# Pairing a minibinder with a strand of a bacterial HIT protein

The binder covers an exposed strand of a bacterial HIT domain-containing protein, along with a neighbouring helix and the surrounding loops. It is a minibinder of 68 residues that lays its first strand beside the target's and rests a helix nearby. All structures and outcomes here are computed predictions, and none comes from an experiment.

Target sequence: MSDECIFCKIIKGEIPCNKVLENDKFLAFHDINPVTKVHILVIPKNHVANIAHLTEEKAAYVEGILPFIKDVAKEAGLSADGYRVVFNTGAKAGQSVFHLHAHILGGQELGWPEI

Starting binder: DEEFEALEITIGKNEDGKWYAQVLIFYYPEDEGGEEEMAYVYLNEIFEKLDDAFDAIDEVFKKILKQQ

Structure prediction before any mutation:
Amino acid sequence: MSDECIFCKIIKGEIPCNKVLENDKFLAFHDINPVTKVHILVIPKNHVANIAHLTEEKAAYVEGILPFIKDVAKEAGLSADGYRVVFNTGAKAGQSVFHLHAHILGGQELGWPEI
Amino acid sequence: DEEFEALEITIGKNEDGKWYAQVLIFYYPEDEGGEEEMAYVYLNEIFEKLDDAFDAIDEVFKKILKQQ
Repeated sequence: MSDECIFCKIIKGEIPCNKVLENDKFLAFHDINPVTKVHILVIPKNHVANIAHLTEEKAAYVEGILPFIKDVAKEAGLSADGYRVVFNTGAKAGQSVFHLHAHILGGQELGWPEI
Repeated sequence: DEEFEALEITIGKNEDGKWYAQVLIFYYPEDEGGEEEMAYVYLNEIFEKLDDAFDAIDEVFKKILKQQ
């Protein structure tokens, strides 16, 4: 856990958050600057900068994150209509806090993915 | 080095009431200027049940993590 990281401070309770759900490995809370009607952040309690920094040894930090995200989406009322989960890697992708986090985006029409 | 910009998971209900699941990785090619954002499609399928869609997503997610 890093003393310089704002998300680590939230995990420690040093900075308040609007909590949605928590277990022994993950914390979910509302984004303070939402871009969709429901915008929730999901973070592992063990610090790692992003997916690209998940070494084989650190893969355990995110073990179970997708089942947890499913529970968070259900808690937020998103299970009936769907949602998007985004992990950004690096500043060019818009990552501003270098503690791995998933964005859960929903509660409205999201536009269809173009492949 | 990092080769992708974003991992995007989309879970939605189609017009038939079935669940589509998409897992995409977006990246910029390593050419000069990074002219276009490109996407790798790791999953783009339709499932009868939400749980089956999520299981497929979780399996793909684990594969992506191993390729880091």

Each mutant is made from the working design, the best so far, and compared with it. Replacements always refer to the binder.

## The strands and the facing helix

What happens when L7I and Q22L in the strands join D51K in the helix? Predicted affinity holds steady, and the starting design stays. I7 keeps leucine's packing on target I51 and F87, and L22 reaches target W112. K51 gives up the salt bridge to target K70, so that bridge is either dispensable or offset by the other changes.

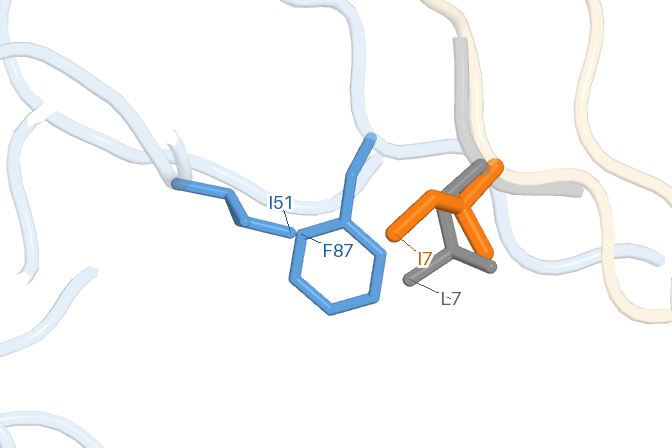
L7I beside target I51 and F87, with the old side chain gray, the new one orange and target residues blue. Each close-up shows one of several predicted models, with close polar atoms joined by dashes; the text counts only contacts that most of the models share.

What does L24N do in the second strand? It leaves predicted affinity about level and is not kept. Leucine only grazes target I115, so the polar asparagine, which finds no lasting contact, has little to lose.

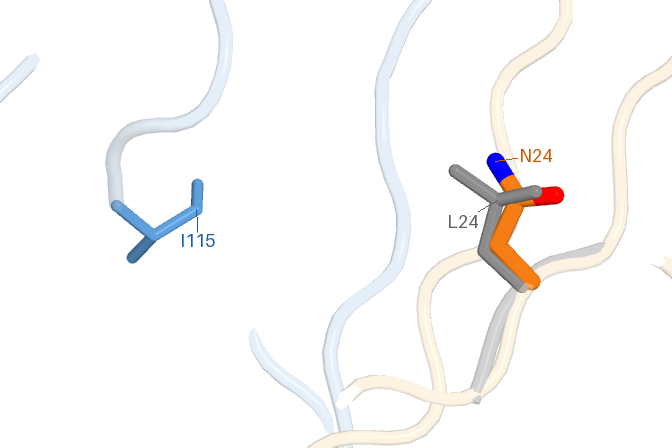
L24N near target I115.

How does the binder take E2D with F54M? The mutant is expected to bind about as well, and is set aside. Loop position 2 has no stable contact either way. In the helix, methionine still covers target L66 and K70 but loses Y83, suggesting that a flexible hydrophobic chain can stand in for the ring.

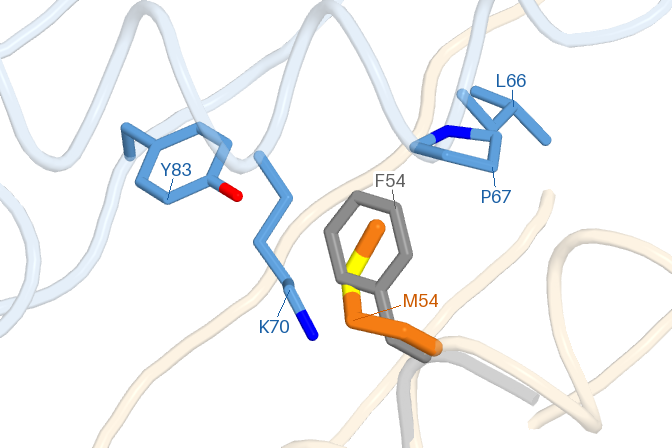
F54M with target L66, P67, K70 and Y83.

What follows from E5P and K13N, at opposite ends of the first strand? Predicted affinity falls, and both are discarded. P5 retains the backbone hydrogen bond to target T89 but stops packing on A93, while position 13 remains marginal. Proline's restricted backbone may suit the strand poorly, though it is not tested alone.

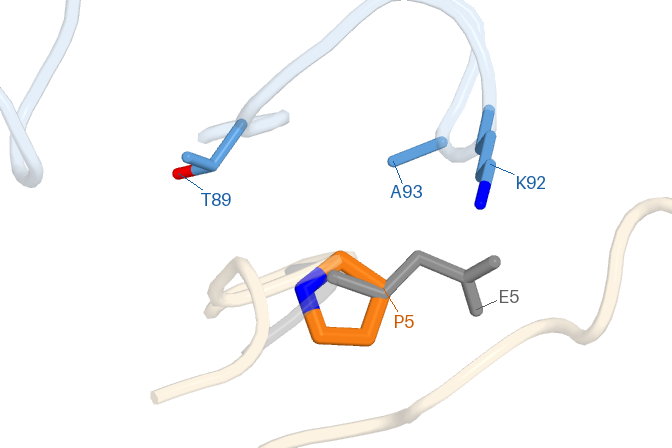
E5P near target T89, K92 and A93.

How do E2R, I11V and F61L fare together? This mutant is expected to be a weaker binder and is dropped. R2 has no steady partner. V11 keeps its backbone bond to target Y83 but no longer packs against it, and in the helix L61 holds target L66 while losing I65 and F87. Both smaller side chains probably leave hydrophobic surface uncovered.

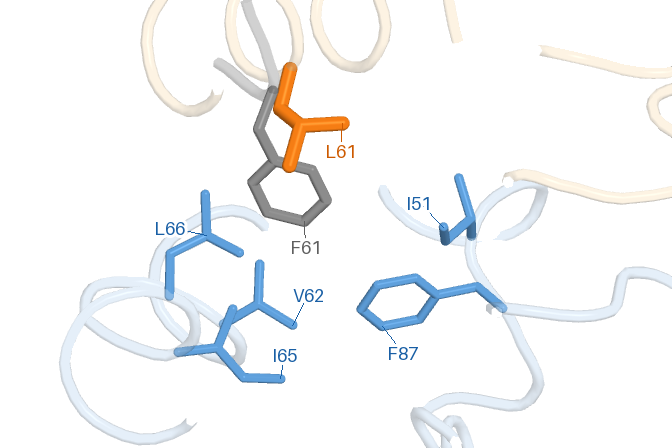
F61L among target I51, V62, I65, L66 and F87.

## Around the target's R84 and the strand ends

What is the effect of E8D, Q22E and L24I? Predicted affinity decreases, so the working design is unchanged. The shorter D8 loses both the salt bridge and the packing with target R84, and the binder's T10 loses its hydrogen bond to the same arginine. Positions 22 and 24 hardly engage the target before or after, making the loosened hold on R84 a plausible cause.

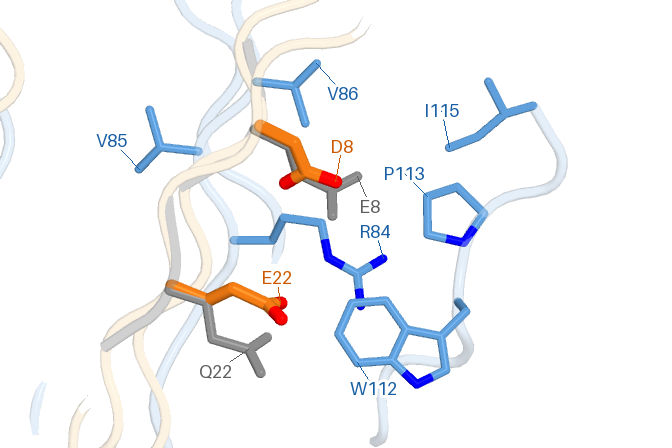
E8D and Q22E with target R84, V85, V86, W112, P113 and I115.

What comes of A6R in the first strand? Predicted affinity rises, and this mutant becomes the working design. Alanine only brushes the target, whereas arginine packs on target V86, probably through its long hydrocarbon stem. The binder's F4 also shifts from target I51 to G90 and K92, and its Y28 meets target A93, although its L7 loses target I51.

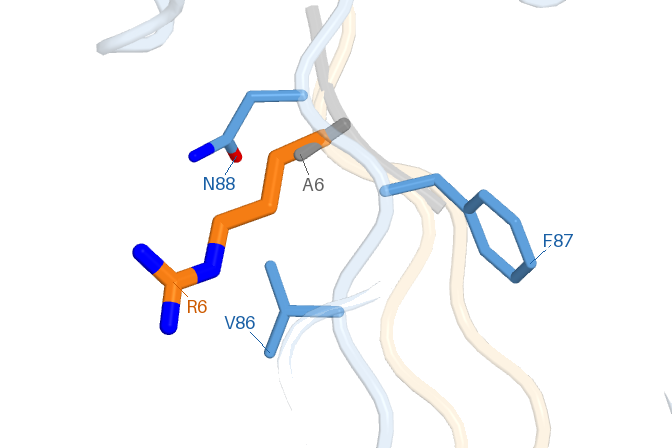
A6R beside target V86, F87 and N88.

How does that strand respond to F4Y, T10I and I11R? Predicted affinity falls sharply, and the replacements are abandoned. No reliable bound structure emerges, so the new contacts are unknown. Isoleucine cannot reproduce threonine's side-chain hydrogen bond to target R84, and arginine puts a charge where I11 packs on target Y83. Either could matter, as could the hydroxyl added near target G90 and K92.

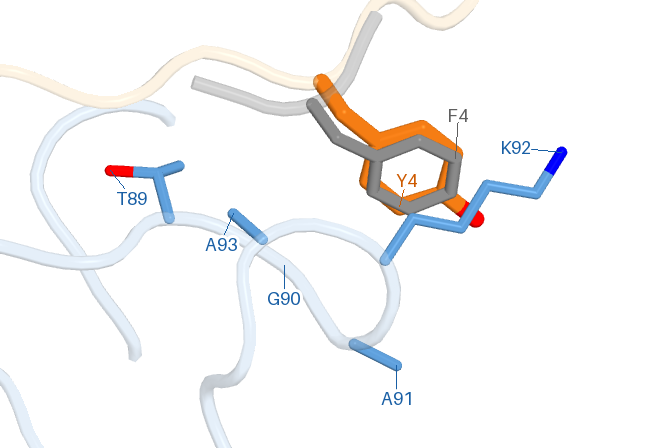
F4Y with target T89, G90, A91, K92 and A93.

What about Y20E in the second strand with L50K in the helix? The result is expected to be a stronger binder, and both are carried forward. E20 packs on target W112, where tyrosine had no lasting contact. Unlike leucine, K50 can donate a side-chain hydrogen bond, and it bonds to the backbone of target S79 while packing against that residue. Either could account for the gain.

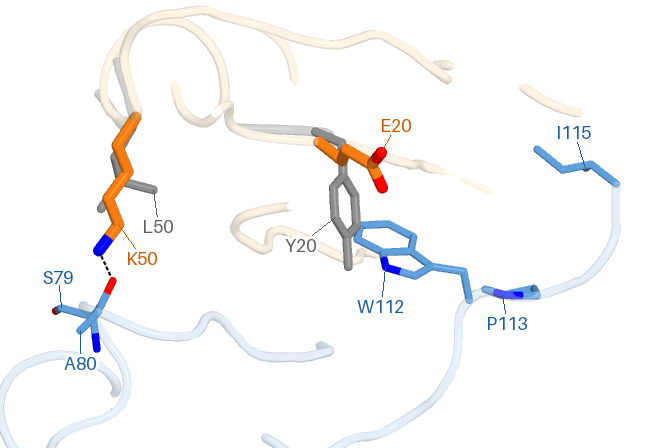
L50K and Y20E with target S79, A80, W112, P113 and I115.

Where do L7I, T10N and I11L lead? Predicted affinity increases, and all three enter the working design. I7 regains target I51 while keeping F87. N10 preserves the hydrogen bond to target R84 and adds packing on it, and L11 still lies against target Y83. The strand seems to fit more closely, but L7I also appeared in a neutral mutant and cannot claim the credit alone.

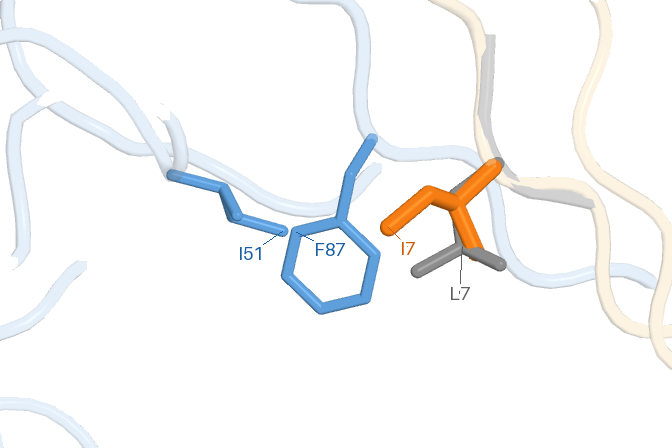
L7I against target I51 and F87.

## The hydrophobic patch and the rim

What do E2T, F4L and F61Y do? They lower predicted affinity and are left behind. Position 2 stays out of contact. L4 loses the ring's packing on target G90 and K92, and Y61 keeps target I65, L66 and F87 but loses I51. A hydroxyl may be unwelcome in this nonpolar patch, though the loss at position 4 could equally be responsible.

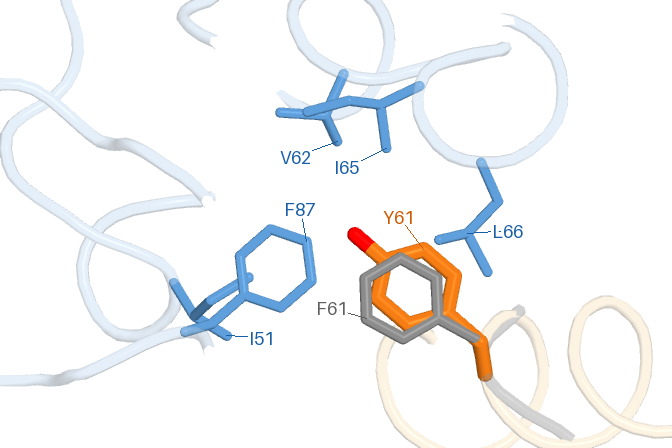
F61Y among target I51, V62, I65, L66 and F87.

How does E8Y work alongside L65V and Q68D, near the binder's C-terminus? The mutant is expected to be a weaker binder and is not adopted. Y8 trades the salt bridge to target R84 for broad packing and a hydrogen bond to the backbone of target I115. V65 keeps target I51 and adds L54, but D68 lets go of I51, and the binder's second strand rearranges its contacts. The added packing apparently does not make up for what is lost.

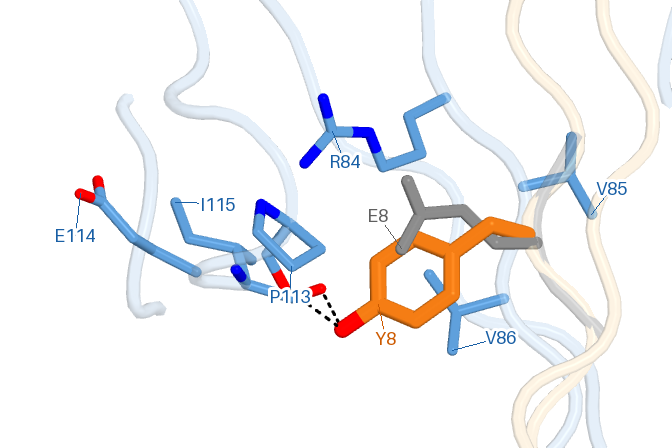
E8Y with target R84, V85, V86, P113, E114 and I115.

What changes with E3I, W19Y and E30A? Predicted affinity barely moves, and the working design stands. I3 gains target A52, the smaller Y19 loses target D81, and loop position 30 still only skims target K92. These peripheral contacts may be minor, or may cancel out.

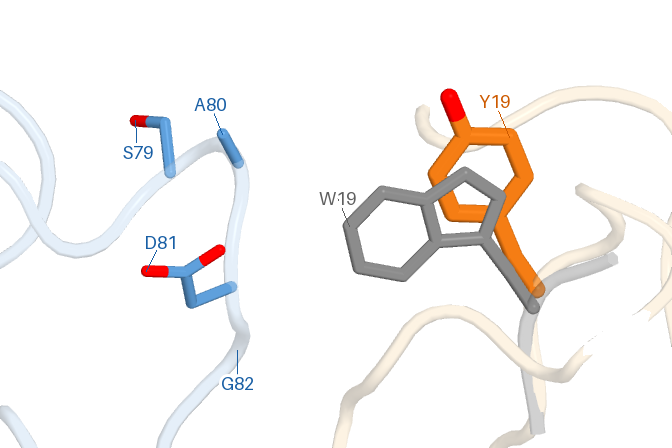
W19Y near target S79, A80, D81 and G82.

## Along the paired strand and beside it

What is the result of E5Q, G12F and K13R? Predicted affinity rises, and the trio is carried forward. Q5 keeps glutamate's contacts with target T89. F12 supplies a ring where glycine has no side chain, packing on target G82, Y83, R84 and L110, while R13 extends the backbone pairing to target D81. These additions probably explain the gain, even though contact with target W112 passes from binder residues 10, 20 and 22 to F26.

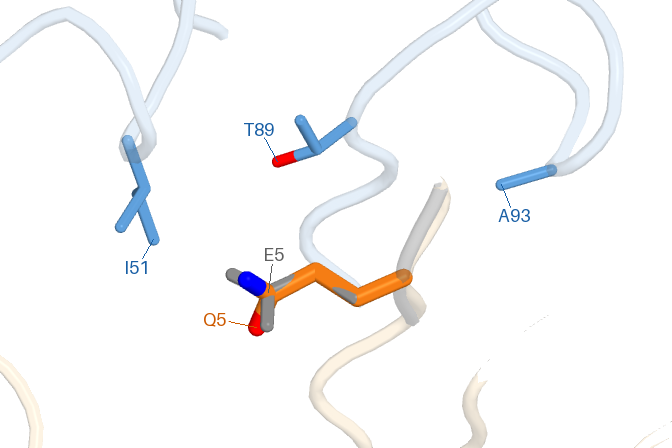
E5Q with target I51, T89 and A93.

How do E8I, Y40V and Q67D compare? Predicted affinity is essentially unchanged, and they are not retained. Positions 40 and 67 stay clear of the target. I8 loses the salt bridge but still packs on target R84 and adds E114, while the binder's R6 gains hydrogen bonds to target N88 and A93. The bridge therefore looks replaceable in this setting.

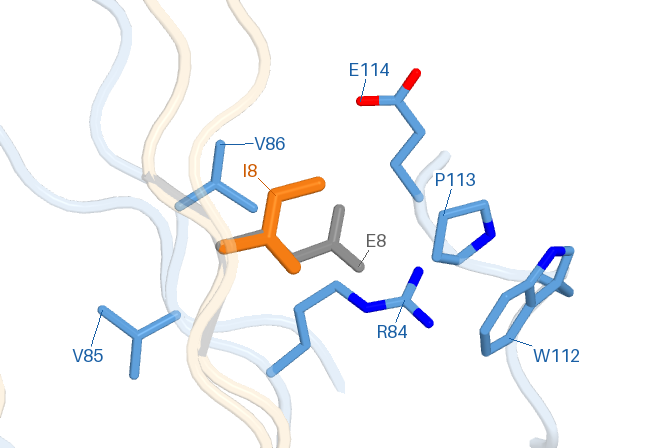
E8I with target R84, V85, V86, W112, P113 and E114.

What happens with E20D and A39P in the strands and D58L in the helix? The mutant is expected to bind much as before, so the working design remains. Position 20 has no steady contact either way, P39 meets target W112, and L58 packs on target L66. The contacts do not explain why this extra packing brings no gain.

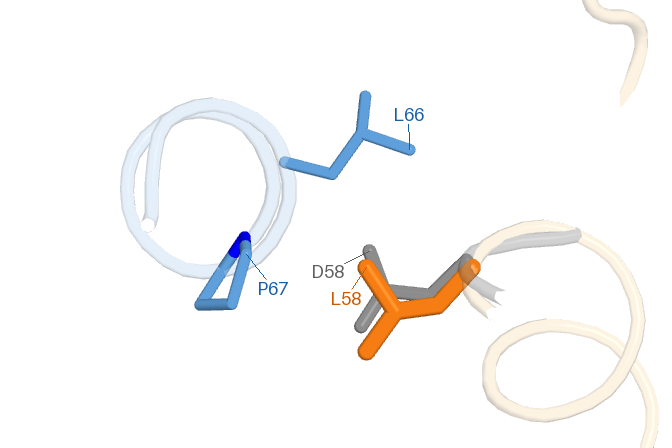
D58L beside target L66 and P67.

## What the target wants from a binder

The best design carries E5Q, A6R, L7I, T10N, I11L, G12F, K13R, Y20E and L50K. It has a confidently modelled interface and is expected to be a far stronger binder than the start.

Final binder: DEEFQRIEINLFRNEDGKWEAQVLIFYYPEDEGGEEEMAYVYLNEIFEKKDDAFDAIDEVFKKILKQQ

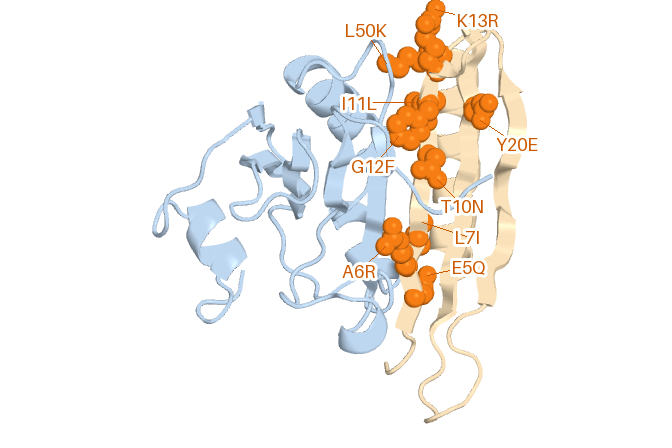
The final complex, with the target pale blue, the binder pale orange and side chains that differ from the start shown as orange spheres.

The predictions favor a continuous strand in which binder positions 5, 7, 9, 11 and 13 make backbone bonds to target T89, F87, V85, Y83 and D81. Along it, they favor isoleucine or leucine at 7, 9 and 11, phenylalanine at 4 and 12, and a side chain at 10 that hydrogen bonds to target R84. Position 8 does best when it packs on that arginine without great bulk, as glutamate and isoleucine do. Arginine at 6, the only improving replacement tested alone, covers target V86 despite lying near the like charge of target R84.

In the binder's helix, the predictions favor F61 on the patch formed by target I51, I65, L66 and F87, a hydrophobic side chain at 54, and lysine at 50 reaching target S79. They lean against proline at 5, leucine or tyrosine at 4 and 61, aspartate or tyrosine at 8, isoleucine at 10, valine or arginine at 11, and aspartate at 68. Each of these was tried only alongside other replacements, so the warnings apply most firmly to the combinations.